A nanobody against a Paenibacillus minor capsid protein

An aspartate in a loop of the target, a minor capsid protein from Paenibacillus, marked the site for this nanobody. Near it in the sequence lay a leucine and a lysine, and a second loop supplied an arginine and a proline. The structures and every effect on binding described here were computed, not measured.

Target sequence, possibly one domain of the protein: MAFIPMHQTAVISPFTGNDPDYNEPQYGADYSLACRFDEGVKLVRNRNGEEVVSVGAFLFDKLADISINDRLTFTNELGTVTTYDPLTISVIRDFSGRPILTEVSV

Starting nanobody: QVQLVESGGGLVQTGGSLRLSCAASGRTDSISAMGWFRQAPGKEREFVSSILWNAGITFYANSVKGRFTISRDNAKNTVYLQMNSLKAEDTAVYYCAAAERGPGDYDSESDYDYWGQGTQVTVSS

Here is the predicted structure of the unmutated complex.
């Protein structure tokens, strides 16, 4: 059982490199992970040290194999499909250091 | 759906080094992590090291930290275990394992769906 309920689904598109002809991102095969998506505007600090606005956070159980250049696609309960690019990725751990959640701010 | 083939095992003296390889084939796009376990005679199989395939994050058992290094070559669908400063206690059959996409902390046998047949490592005095 996940640390928190994971009733939603995110589709992950793993980044595989840029198209050398057009310098556009390329993605491998999509896969799905159970998640919880918490909508909410907050400031987060990106990998460049800049404060940026996050519109939400995805929570995944334990470790999720997601990198900063991946793409996440989410369909809400109204059927709206939105694609997100990660701003930050953090692993939340218990007192023993074991991973309990992966948080991806978008 | 995924086949794993280990290589690189053998006999080596205490203090020596070996590099193990594990090549994955089949539906490798479904793999989120690969790792190494080992089993000495009469003991349970124990975790050695793992790496998240896309994220590249590595994990090590305390008994091997600082001596073993896991790495991957995405183009070859291959994971490596560089084993340095080998001790008699490192003698075991080393198994490669792969996990499909899903939740896990990847230091437990239960997180892994595919297993190789193993390669023997023997460390002699």

Residues are numbered sequentially along each chain, not by an antibody scheme. At the start, the binder's S32 in CDR1 and L52, N54 and A55 in CDR2 gathered around target D65, while CDR3 reached target Y31, D61, L63, D65, R98 and P99. Each step changed the binder and was compared with the working design, the best one up to that point.

Step 1. With F59->Y in CDR2, the binder was predicted to bind about the same. Both rings rested against target L63, and the added hydroxyl found no new partner. The starting sequence remained the working design.

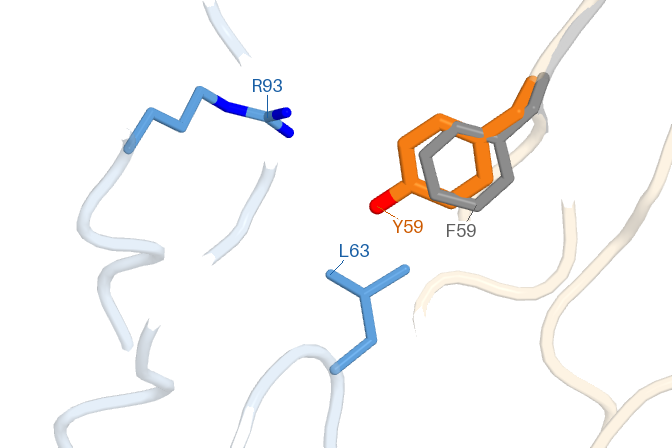
Binder F59->Y near target L63 and R93, with the old side chain gray, the new one orange and target residues blue. The close-ups each come from a single predicted structure, whose polar contacts are dashed; a bond that most other predictions lack is treated as absent in the text.

Step 2. With D107->Q in CDR3, predicted affinity was maintained. The aspartate had formed a salt bridge with target R98, whereas the neutral glutamine kept no stable contact. Binder D105 had also paired with R98 and may have covered the loss. The change was not kept.

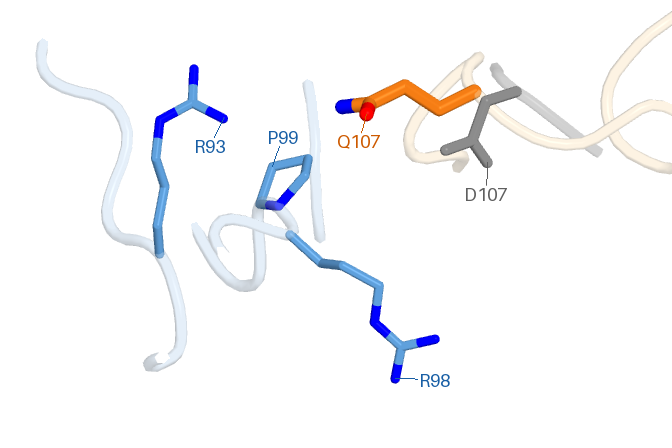
Binder D107->Q near target R93, R98 and P99.

Step 3. N54->R in CDR2, with G102->V and G104->S in CDR3, gave a binder predicted to be far looser. N54 had hydrogen-bonded to target D65 and D70, G104 had bonded backbone to backbone with target L63, and G102 had only grazed the surface. The variant could not be placed reliably, and no single change could be blamed. All were dropped.

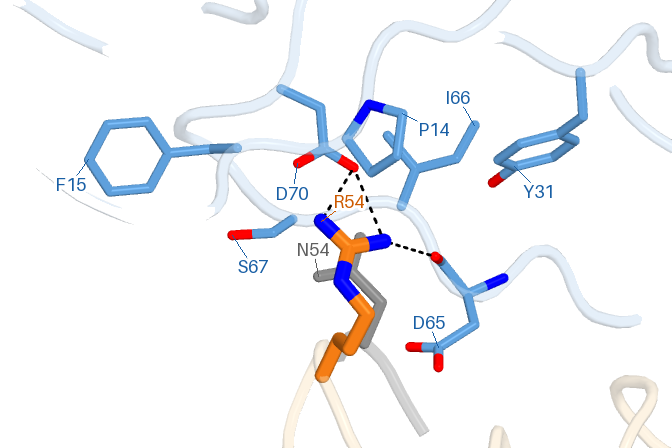
Binder N54->R near target D65, S67 and D70.

Step 4. When F59->Y was combined with P103->Q and D105->N in CDR3, modelled binding was better. Position 103 left target D61 to lie against target L33 and hydrogen-bond to the backbone of target A34, something proline's side chain cannot do. N105 gave up the salt bridge to target R98 but rested against it and target K62. Y59 now only brushed R98, binder L52 gained contact with target L63, and binder S32 eased off target D65. The credit belonged to the set as a whole, which became the working design.

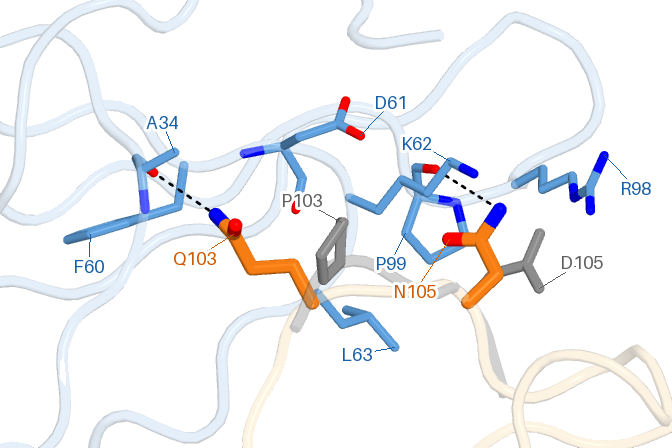
Binder P103->Q and D105->N near target A34, D61, K62 and R98.

Step 5. On this prediction, L52->R in CDR2 made binding much weaker. The leucine had nestled against target L63 and D65, and no trustworthy pose emerged for the arginine. Although D65 offered an opposite charge, a long, charged side chain probably fitted poorly in this partly hydrophobic spot. L52 stayed.

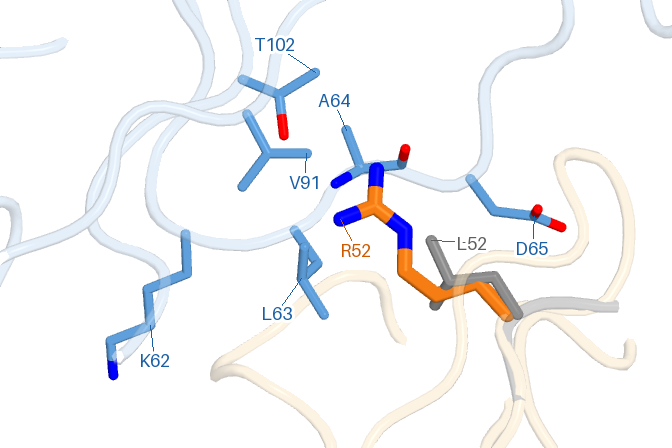
Binder L52->R overlaid on the earlier pose, near target L63, A64 and D65.

Step 6. The N54->L variant was predicted to bind far worse. Asparagine had hydrogen-bonded to target D65 through both backbone and side chain, and without it the model found no dependable placement. Leucine is similar in size but has no polar side-chain atoms, which suggested that the amide itself mattered. N54 was retained.

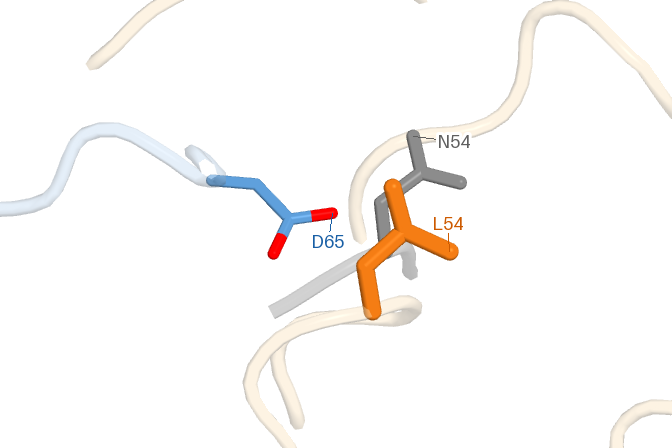
Binder N54->L beside target D65.

Step 7. With R101->Y in CDR3, predicted affinity decreased. Tyrosine kept the contact with target Y31 but could not replace the salt bridge to target D65. Binder S32 gained a hydrogen bond to D65, while binder N105 and Y106 lost their contacts with target R98 and L63, respectively. The cost may have come from the missing charge, a shifted loop or both. The change was set aside.

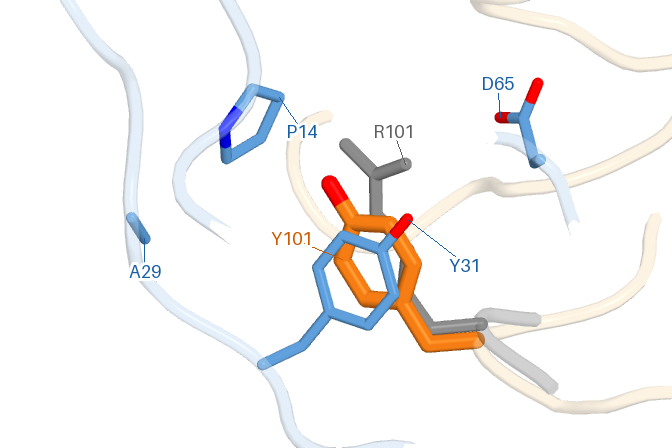
Binder R101->Y near target Y31 and D65.

Step 8. L52->V, R101->S and D107->P together yielded a binder computed to be far looser. The original side chains had supplied packing on target L63 and Y31 and salt bridges to target D65 and R98. The replacements were smaller or uncharged, and proline also restricts the backbone. With no reliable pose, their effects could not be separated, and none was kept.

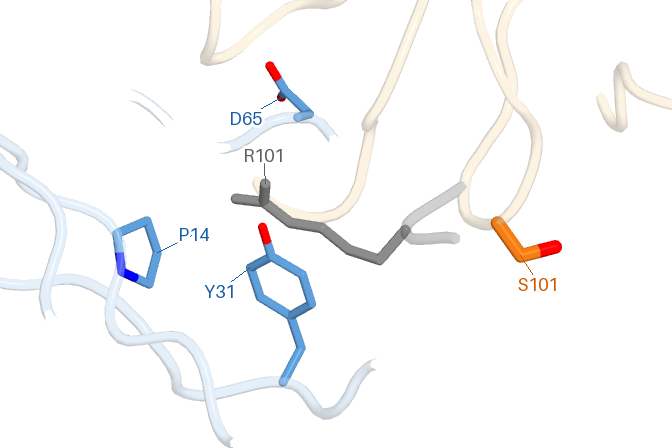
Binder R101->S overlaid on the earlier pose, near target P14, Y31 and D65.

Step 9. When D107->Q was made again, now on the design from step 4, modelled binding was poorer. The salt bridge to target R98 disappeared, and glutamine only skimmed target P99. Binder N105 lost its contacts with target K62 and R98, although binder Q103 gained one with target A64. Unlike in step 2, position 105 was now neutral, so D107 had probably become the only acidic partner for R98. The same change could thus be harmless in one background and costly in another. D107 stayed.

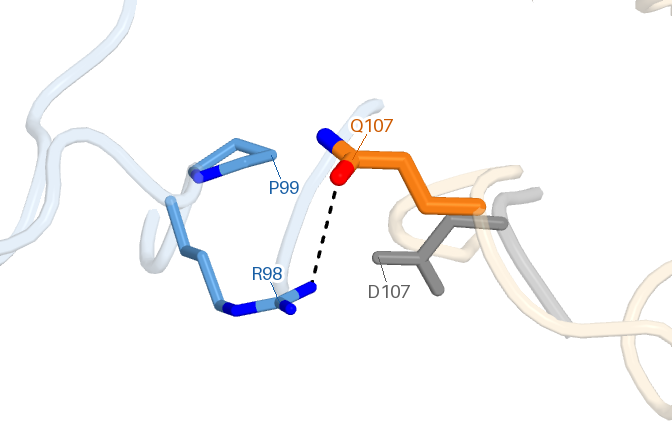
Binder D107->Q near target R98 and P99.

Step 10. By the prediction, N54->Y weakened binding greatly. The hydrogen bonds to target D65 were again at stake, and the variant had no credible pose. Tyrosine can donate a hydrogen bond, but from the far end of a bulky ring. Together with step 6, this suggested a need for a side chain both short and polar. N54 remained.

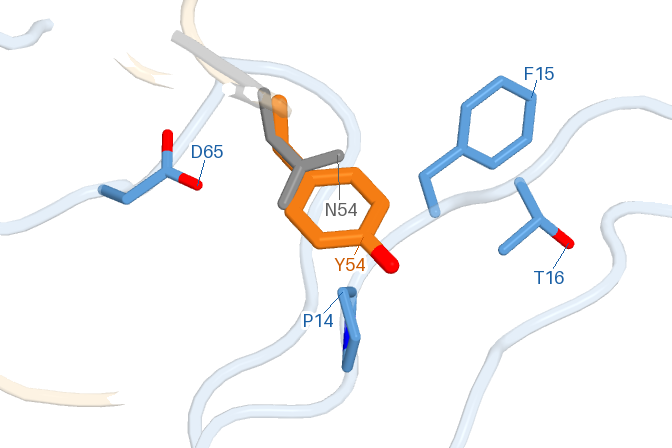
Binder N54->Y near target P14, F15, T16 and D65.

Step 11. Carrying A55->S in CDR2 along with R101->V and Q103->I, the binder was expected to bind far worse. A55 and R101 had both engaged target D65, and Q103 had reached target L33 and A34. Valine and isoleucine could offer neither the salt bridge nor the side-chain hydrogen bond, but the pose was too uncertain to show what mattered most. The working design stood.

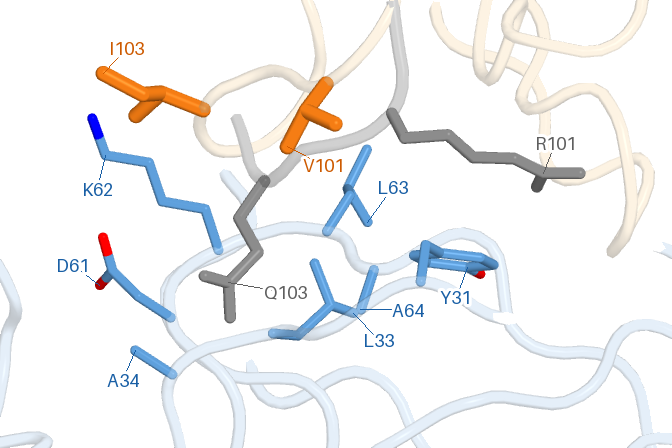
Binder R101->V and Q103->I overlaid on the earlier pose, near target Y31, L33 and A34.

Step 12. With S32->N in CDR1, Y59->F and R101->S, predicted affinity fell sharply. Binder S32 and Y59 had made only glancing contacts, whereas R101 had held target Y31 and D65. No convincing pose was found. Losing the arginine was a plausible cause, in line with step 7, though this combination did not isolate it. The changes were discarded.

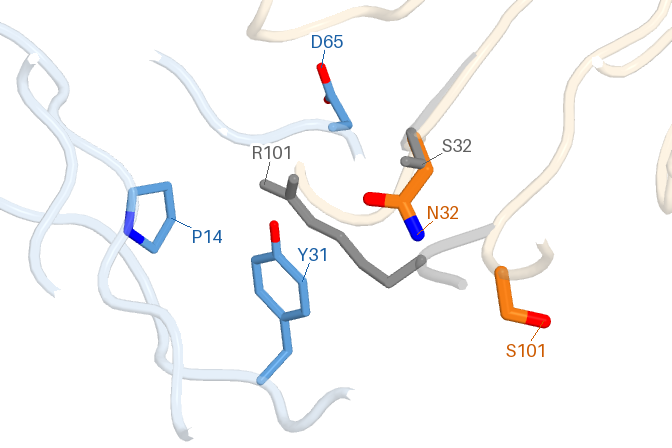
Binder S32->N and R101->S overlaid on the earlier pose, near target P14, Y31 and D65.

Step 13. Y106->D in CDR3 produced a binder predicted to be far tighter. Tyrosine had leaned on target L63, whereas aspartate lay against target K62 and P99 and formed a salt bridge with K62. Binder D111 also paired with that lysine, and binder Y59 settled onto L63. The backbone hydrogen bond to L63 passed from binder G104 to N105, and binder Q103 let go of target L33 and A34. The acid apparently suited this positively charged patch and allowed the loop to reseat. This became the working design.

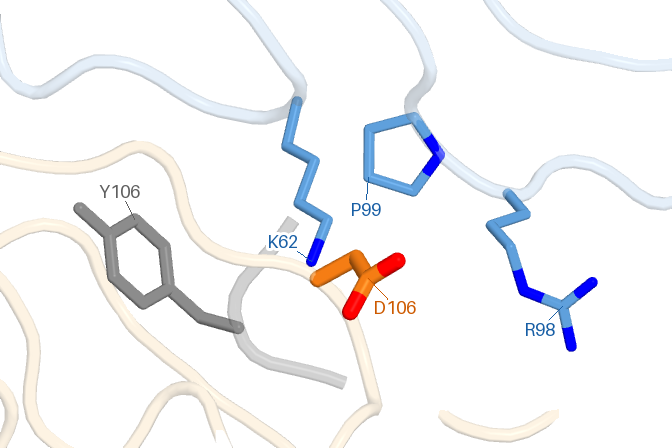
Binder Y106->D, with the old binder overlaid on the new pose, near target K62, R98 and P99.

Step 14. When S32->T, I57->T in CDR2 and D111->M in CDR3 were made together, modelled binding was much poorer. T32 drew back from target D65, and position 57 touched the target only lightly before and after. Methionine could not keep the salt bridge to target K62. That was the clearest chemical loss, though its share of the effect was unknown. None was carried forward.

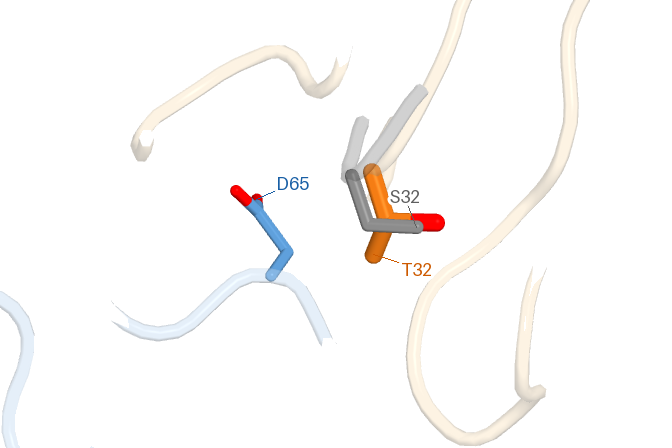
Binder S32->T beside target D65.

Step 15. On this prediction, S32->R, G102->Y and D106->W together made binding weaker. R32 scarcely reached target D65. Y102 gained packing on target Y31 and a backbone hydrogen bond with D65, but binder R101 lost Y31. W106 traded the salt bridge with target K62 for contact with target L63, which binder Y59 and N105 both released. Further new contacts from binder I57 and Q103 did not compensate. The pattern fitted a preference for acid over an aromatic ring at 106, and the working design was unchanged.

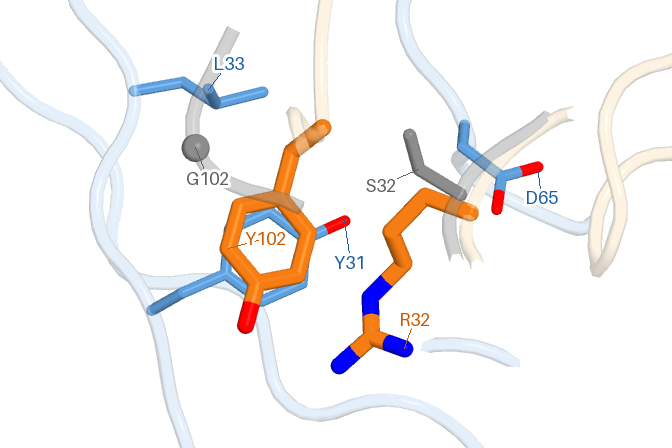
Binder S32->R and G102->Y, with the old binder overlaid on the new pose, near target Y31, L33 and D65.

Step 16. The Y59->W variant was predicted to bind far worse. Tyrosine had spanned target L63, R98 and P99, while tryptophan kept only P99 and added target R93. Binder N54 also lost its side-chain hydrogen bond and packing with target D65, so the larger ring may have pushed CDR2 out of position. Y59 was kept.

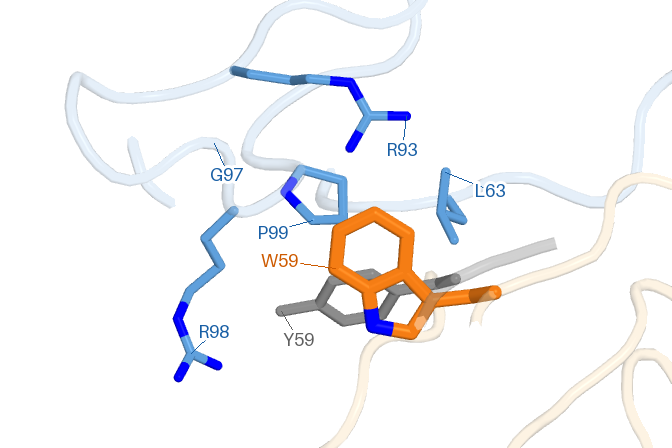
Binder Y59->W near target L63, R93, R98 and P99.

The best design overall came from step 13. It carried F59->Y, P103->Q, D105->N and Y106->D, and was predicted to bind far better than the start, with a confidently modelled interface.

Final nanobody: QVQLVESGGGLVQTGGSLRLSCAASGRTDSISAMGWFRQAPGKEREFVSSILWNAGITYYANSVKGRFTISRDNAKNTVYLQMNSLKAEDTAVYYCAAAERGQGNDDSESDYDYWGQGTQVTVSS

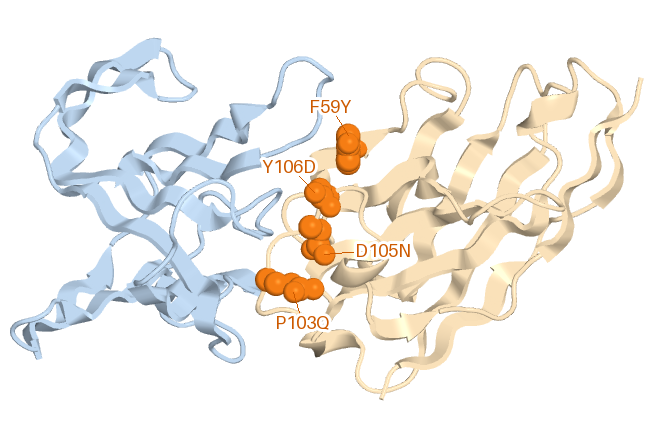
The final complex, with the target pale blue, the binder pale orange and side chains that differ from the start as orange spheres.

The predictions favored a binder that surrounded target D65, covered target L63 and offered acids to the nearby basic residues. At D65, that meant a short, polar N54, supported by the backbone of A55 and by S32. At L63, it meant a hydrophobic L52, a single aromatic ring at 59 and a backbone hydrogen bond from N105. Binder D106 and D111 paired with target K62, and D107 with target R98. Arginine remained the preferred residue at 101, where it lay against target Y31, although its earlier salt bridge to D65 was not seen in the final model.

The predictions disfavored hydrophobic or bulky residues at 54, arginine at 52, tryptophan at 59, tyrosine at 101 and a return to an aromatic ring at 106. They also argued against removing the last acidic partner of target R98.